# Antibody Fv replacements against a tyrocidine synthase 2 carrier domain

The target was a carrier domain of tyrocidine synthase 2 from Brevibacillus parabrevis.

Target sequence: APTTELEQKLVAIWEQILGVSPIGIQDHFFTLGGHSLKAIQLISRIQKECQADVPLRVLFEQPTIQALAAYVEGGE

Starting Fv, numbered sequentially along each chain: VH: EVQLVQSGAEVKKPGESLKISCKGSGYTFTSFNTGWVRQMPGKGLEWMGIIWIRTSFTRYSPSFQGQVTISADKSITTAYLQWSSLKASDTAMYYCAREELTENGDVLDLWGQGTLVTVSS VL: DIVMTQTPLSSPVTLGQPASISCRSSQSLLNVNGNNQVSWLQQRPGQPPRLLIYENSNRFSGVPDRFSGSGAGTDFTLKISRVEAEDVGVYYCMQDLKGPETFGGGTKVEIK

All structures and binding outcomes here were computed, and none came from an assay.

## Variant 1: VL Ser30, Leu31 and Phe99

Serine in place of VL Leu30, leucine in place of VL Asn31 and phenylalanine in place of VL Gly99 greatly reduced predicted binding. The two original CDR-L1 residues had only grazed the target, while the Gly99 backbone in CDR-L3 had hydrogen-bonded to target Lys48 and Gln51. The variant could not be placed reliably on the target, leaving the cause unclear. The starting Fv remained the current lead.

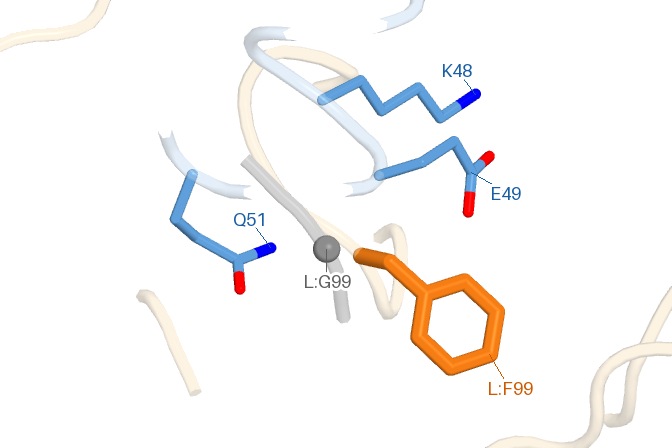
Phenylalanine (orange) in place of VL Gly99 (gray), with target Lys48, Glu49 and Gln51 (blue). Each close-up shows one of several predicted models, with close polar atoms joined by dashes; the description keeps to bonds found in a majority of the models.

## Variant 2: VH Asp31

Aspartate in place of VH Ser31 left predicted binding unchanged and was not kept. Both residues merely brushed target Gln16, so this CDR-H1 side chain probably had little to contribute.

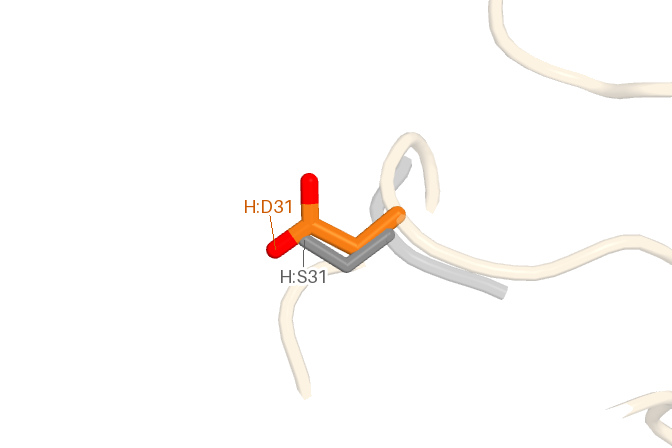
Aspartate in place of VH Ser31, with no target residue near enough to draw.

## Variant 3: VH Ser54, Ile57 and Leu103

With serine in place of VH Arg54, isoleucine in place of VH Phe57 and leucine in place of VH Glu103, the Fv underperformed in silico. The smaller CDR-H2 side chains gave up packing against target Gln16 and Gly19 (position 54) and target Lys9 and Ala12 (position 57). Leu103 in CDR-H3 still rested on target Leu37, making the CDR-H2 losses the likelier cause.

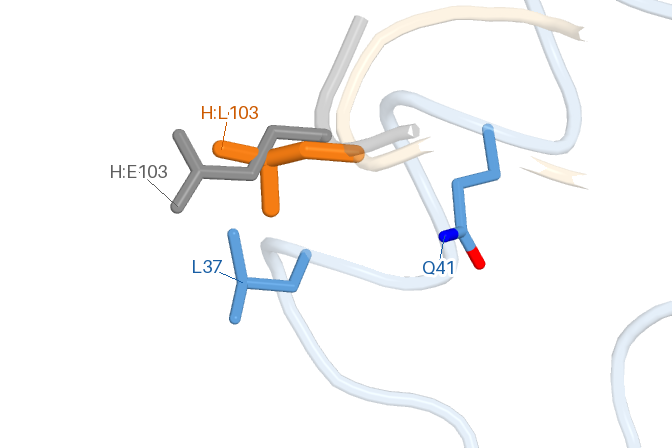
Leucine in place of VH Glu103, with target Leu37 and Gln41.

## Variant 4: VH Tyr52 and Tyr57, VL Arg99

Tyrosines in place of VH Trp52 and Phe57, with arginine in place of VL Gly99, were predicted to improve binding, and this became the current lead. In CDR-H2, Tyr52 preserved the packing against target Ala12, Ile13, Gln16 and Glu49 and added hydrogen bonds to Arg45 and Glu49. A ring tipped with a hydroxyl suits such a boundary between nonpolar and charged surface. VH Tyr57 packed as before, and VL Arg99 gained a salt bridge to target Glu49, although near the positive Arg45 and Lys48. This variant alone could not apportion the credit.

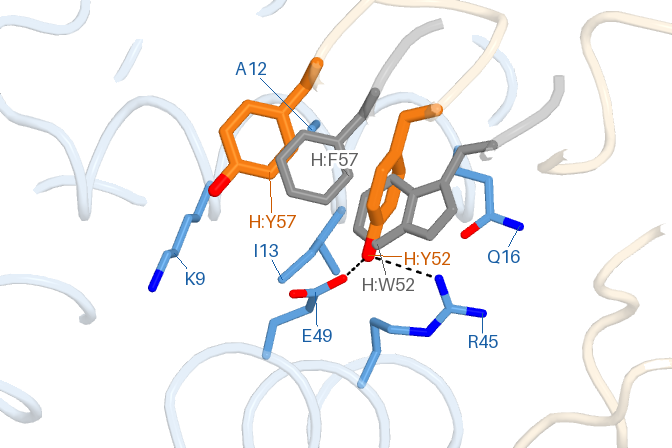
Tyrosines in place of VH Trp52 and Phe57, with target Lys9, Ala12, Ile13, Arg45 and Glu49.

## Variant 5: VL Gly99

Restoring glycine in place of VL Arg99 left predicted binding about the same. The salt bridge to target Glu49 vanished along with the nearby like charges, while the backbone hydrogen bonds to target Lys48 and Gln51 survived. The preceding gain therefore probably came from the tyrosines. The current lead kept Arg99.

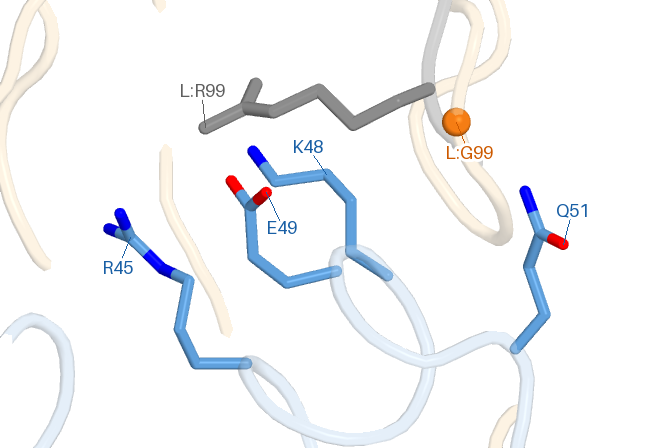
Glycine in place of VL Arg99, with target Arg45, Lys48, Glu49 and Gln51.

## Variant 6: VH Phe57, VL Ile32 and Gly99

Phenylalanine in place of VH Tyr57, isoleucine in place of VL Val32 and glycine in place of VL Arg99 were predicted to be tolerated, but were not adopted. Phe57 still covered target Lys9 and Ala12, and Ile32 extended CDR-L1 packing to target Asp53 and Val54. Of the replacements in variant 4, only VH Tyr52 remained, suggesting that it mattered most, unless Ile32 masked a loss.

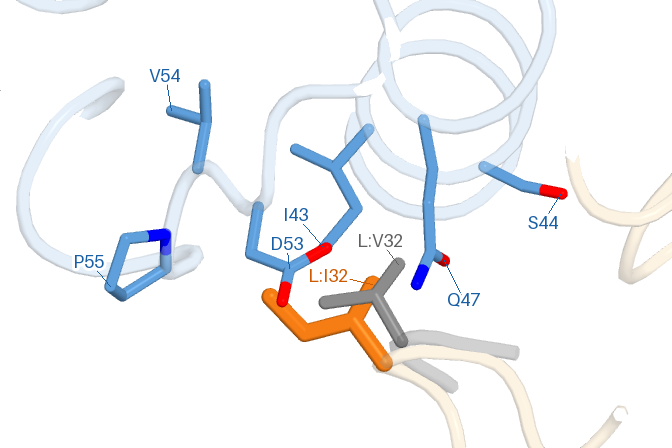
Isoleucine in place of VL Val32, with target Ile43, Gln47, Asp53 and Val54.

## Variant 7: VH Ala33, Phe52 and Asn54

The calculation disfavored alanine in place of VH Asn33, phenylalanine in place of VH Tyr52 and asparagine in place of VH Arg54. Lacking a hydroxyl, Phe52 could not hydrogen-bond to target Arg45 and Glu49. Ala33 lost packing against target Gln16, and Asn54 traded packing on target Glu15 and Gly19 for a hydrogen bond to the Glu15 backbone. Any of these losses could have contributed.

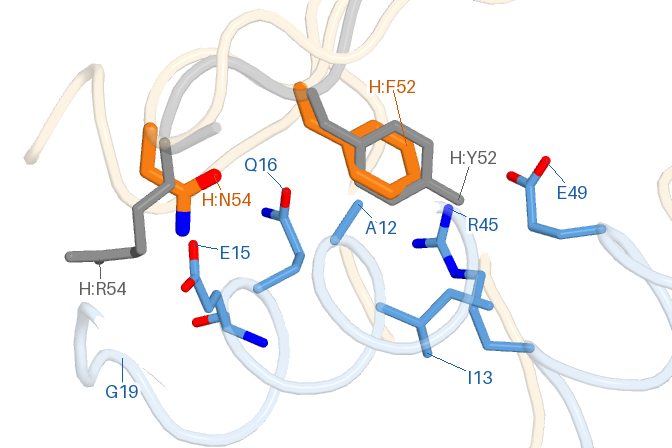
Phenylalanine and asparagine in place of VH Tyr52 and Arg54, with target Glu15, Gly19, Arg45 and Glu49.

## Variant 8: VH Asp31 and Asp52, VL Asn96

Aspartates in place of VH Ser31 and Tyr52, with asparagine in place of VL Asp96, were predicted to impair binding. Asp52 lost the ring's packing and hydrogen bonds and was the likeliest cause: Asp31 had been neutral alone, and Asn96 in CDR-L3 retained the backbone hydrogen bond to target Lys48.

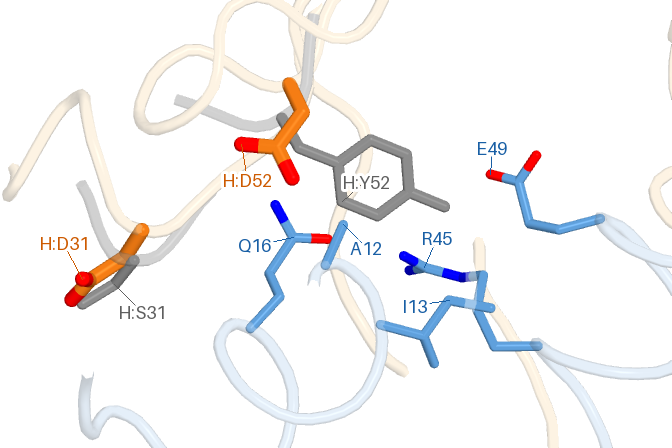
Aspartates in place of VH Tyr52 and Ser31, with target Ala12, Ile13, Gln16, Arg45 and Glu49.

## Variant 9: VH Arg55

Arginine in place of VH Thr55 slightly improved predicted binding and entered the current lead. Threonine had packed against target Ala12 and Glu15. The longer, positive CDR-H2 side chain also reached target Val11 and formed a salt bridge with Glu15, plausibly explaining the small gain.

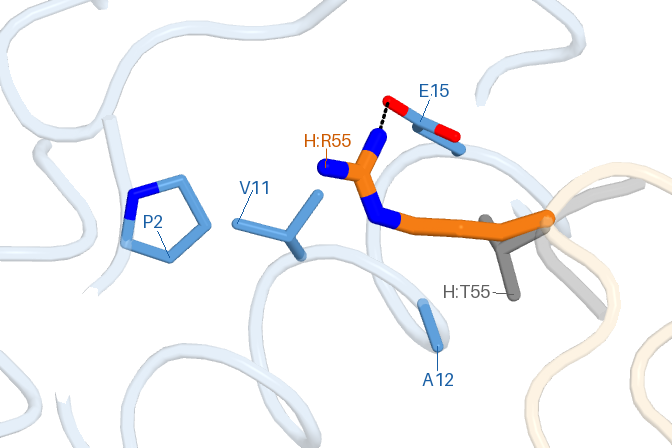
Arginine in place of VH Thr55, with target Val11, Ala12 and Glu15.

## Variant 10: VH His32 and Ala55, VL Leu98

The variant with histidine in place of VH Phe32, alanine in place of VH Arg55 and leucine in place of VL Lys98 outperformed the current lead in silico and succeeded it. Leu98 in CDR-L3 packed against target Gln47 as well as Gln51, which may have helped. However, His32 stayed peripheral, and Ala55 gave up the new salt bridge, touching only target Ala12. The contacts did not fully explain the gain.

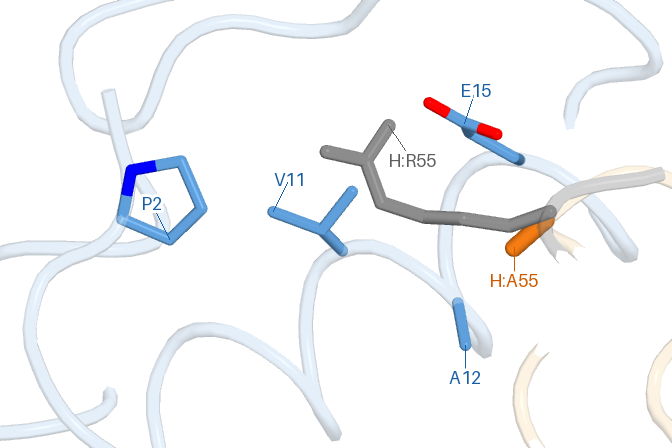
Alanine in place of VH Arg55, with target Val11, Ala12 and Glu15.

## Variant 11: VL Trp99

Tryptophan in place of VL Arg99 was predicted to be tolerated, and the current lead stood. The salt bridge to target Glu49 disappeared, but the backbone hydrogen bond to target Lys48 persisted. With glycine, arginine and tryptophan faring alike, this position seemed to work through its main chain, and bulk here was an unlikely explanation for variant 1.

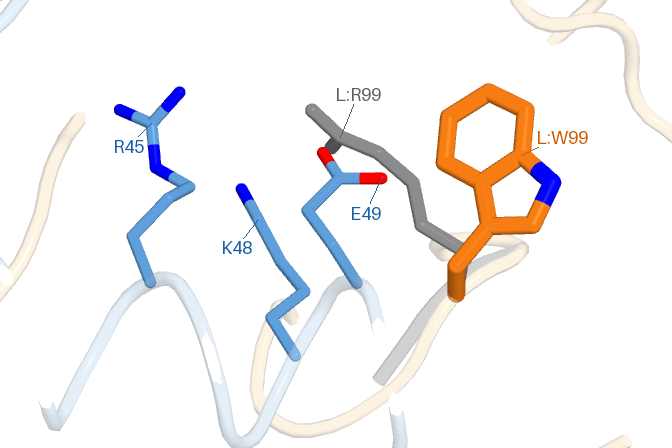
Tryptophan in place of VL Arg99, with target Arg45, Lys48 and Glu49.

## Variant 12: VH Asp52, Glu55 and Phe57

Predicted binding was reduced by aspartate in place of VH Tyr52, glutamate in place of VH Ala55 and phenylalanine in place of VH Tyr57. Asp52 again scarcely reached the target, Glu55 put a negative charge beside target Glu15, and Phe57 lost contacts with target Glu5 and Gln8. Since Phe57 had been tolerated before, the missing ring at 52 and the repulsion were the stronger suspects.

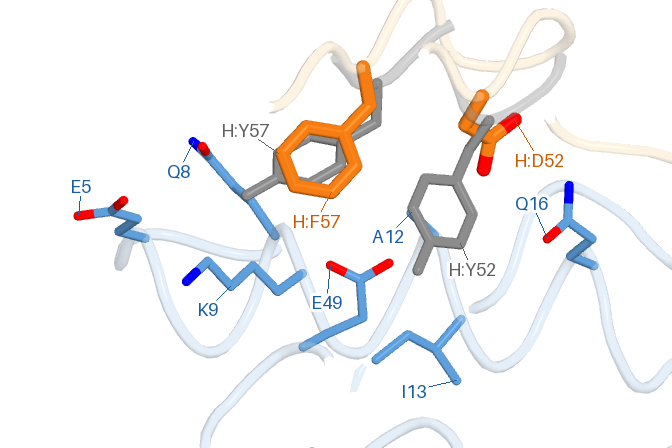
Aspartate and phenylalanine in place of VH Tyr52 and Tyr57, with target Glu5, Lys9, Ala12, Ile13 and Glu49.

## Variant 13: VH Phe106

Phenylalanine in place of VH Asp106 was predicted to be damaging. This CDR-H3 aspartate had formed salt bridges with target Arg45 and Lys48. The ring lay against both residues and target Ser44, but packing apparently could not substitute for charge pairing at this basic patch.

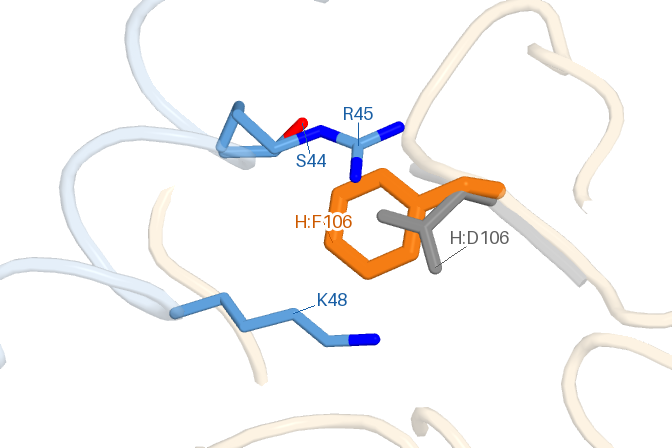
Phenylalanine in place of VH Asp106, with target Ser44, Arg45 and Lys48.

## Variant 14: VH Ser32

With serine in place of VH His32, predicted binding was unchanged, and histidine stayed. Each made only glancing contact with target Gln16, suggesting that the gain in variant 10 needed no interaction specific to histidine.

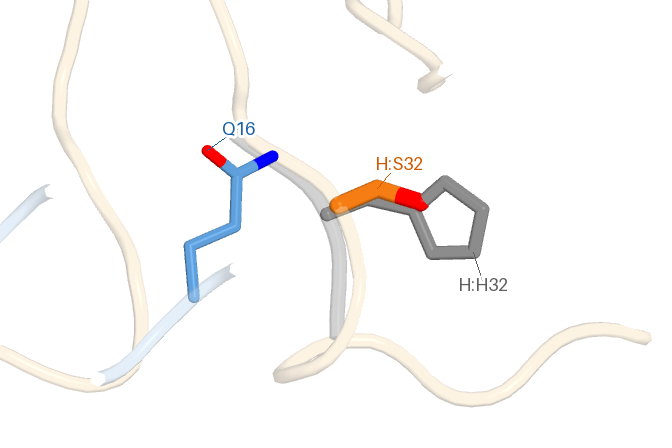
Serine in place of VH His32, with target Gln16.

## Variant 15: VH Ala33 and Phe57, VL Gly99

Alanine in place of VH Asn33, phenylalanine in place of VH Tyr57 and glycine in place of VL Arg99 were predicted to be tolerated, and the current lead was retained. Hydrogen bonds to target Gln16 and Glu5 were lost, as was a salt bridge to Glu49. VH Tyr52 also shed several contacts. New backbone hydrogen bonds from VH Thr30, His32 and Arg54 to target Gln16 may have compensated. Ala33 now looked a less likely cause of the decline in variant 7.

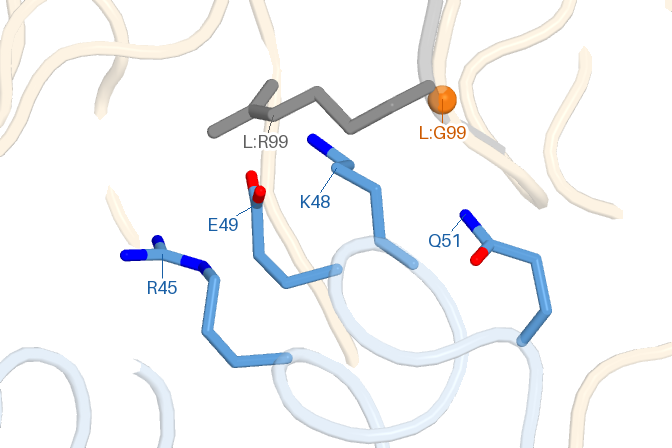
Glycine in place of VL Arg99, with target Arg45, Lys48, Glu49 and Gln51.

## Variant 16: VH Thr54, Tyr59 and Gln104

The combination of threonine in place of VH Arg54, tyrosine in place of VH Arg59 and glutamine in place of VH Asn104 underperformed in silico. In CDR-H2, Thr54 lost packing against target Glu15, Gly19 and Ser21, and Tyr59 made no lasting contact where arginine had paired with target Glu49. Gln104 in CDR-H3 kept the backbone hydrogen bond to target Ser44, so losing one or both arginines probably mattered more.

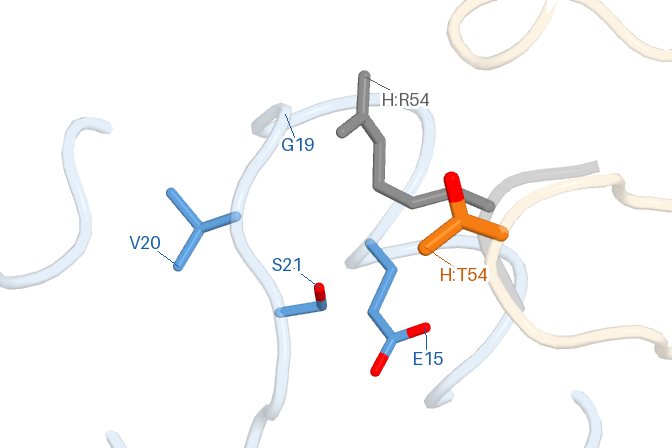
Threonine in place of VH Arg54, with target Glu15, Gly19 and Ser21.

## Variant 17: VH Trp54 and Tyr55, VL Gln98

Tryptophan in place of VH Arg54, tyrosine in place of VH Ala55 and glutamine in place of VL Leu98 were disfavored by the calculation. Trp54 lost contact with target Gly19 and the hydrogen bond to the Glu15 backbone, and Gln98 did not pack against target Gln47. Tyr55 reached target Gln8 and Val11, but any benefit was apparently outweighed.

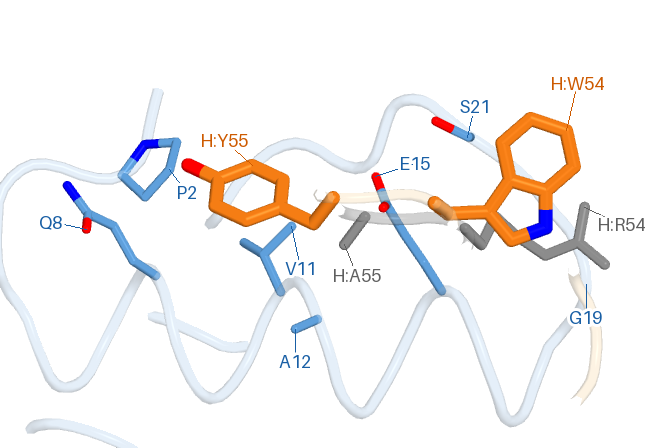
Tryptophan and tyrosine in place of VH Arg54 and Ala55, with target Gln8, Val11, Glu15, Gly19 and Ser21.

## Variant 18: VH Tyr33

Tyrosine in place of VH Asn33 was predicted to impair binding severely. The small CDR-H1 asparagine had hydrogen-bonded to target Gln16, whereas tyrosine packed there and bonded to target Arg45. Meanwhile, VH Tyr52 lost its hydrogen bonds to target Arg45 and Glu49 and its packing against Ile13. The new ring probably displaced Tyr52, at a cost that its own contacts could not repay.

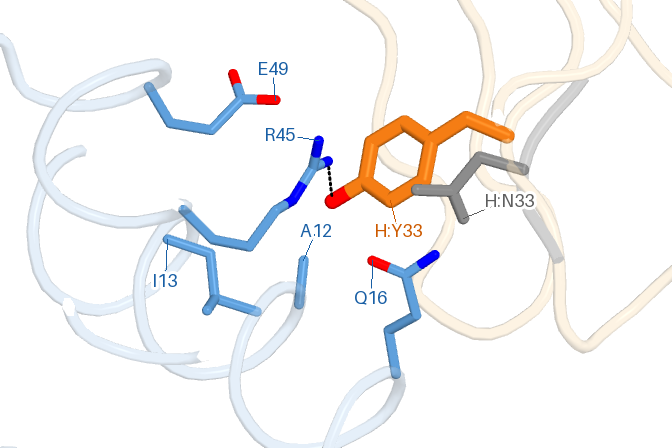
Tyrosine in place of VH Asn33, with target Ile13, Gln16, Arg45 and Glu49.

## The final design

Variant 10 was the best overall and far outperformed the starting Fv in silico. It carried VH His32, Tyr52, Ala55 and Tyr57, and VL Leu98 and Arg99.

Final sequence: VH: EVQLVQSGAEVKKPGESLKISCKGSGYTFTSHNTGWVRQMPGKGLEWMGIIYIRASYTRYSPSFQGQVTISADKSITTAYLQWSSLKASDTAMYYCAREELTENGDVLDLWGQGTLVTVSS VL: DIVMTQTPLSSPVTLGQPASISCRSSQSLLNVNGNNQVSWLQQRPGQPPRLLIYENSNRFSGVPDRFSGSGAGTDFTLKISRVEAEDVGVYYCMQDLLRPETFGGGTKVEIK

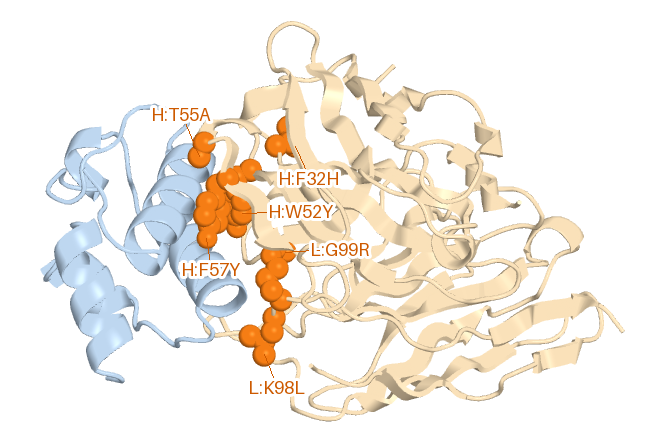
The final complex, with the target pale blue, the Fv pale orange and side chains that differ from the start as orange spheres.

## What the predictions favored

The predictions favored a binder that complemented target Arg45, Lys48 and Glu49. Aspartate at VH 106 paired with both basic residues and was preferred to phenylalanine. VH Glu99 and VL Glu101 also formed salt bridges there, but were never varied. Tyrosine appeared best among the residues tried at VH 52, laying its ring on target Ala12 and Ile13 and offering its hydroxyl to Arg45 and Glu49.

Combined replacements also pointed to arginine at VH 54 beside target Glu15 and Gly19, arginine at VH 59 opposite target Glu49, an aromatic ring at VH 57 and possibly leucine at VL 98. VH 31 and 32 were permissive, as was VL 99, where the backbone seemed to do the work.

The calculations argued against a bulky ring at VH 33, loss of the acid at VH 106 and, less directly, aspartate at VH 52. The joint replacement of VL 30, 31 and 99 was also strongly disfavored, for unresolved reasons. Added packing did not improve predicted binding when it cost the polar contacts that VH Tyr52 and Asp106 made around target Arg45.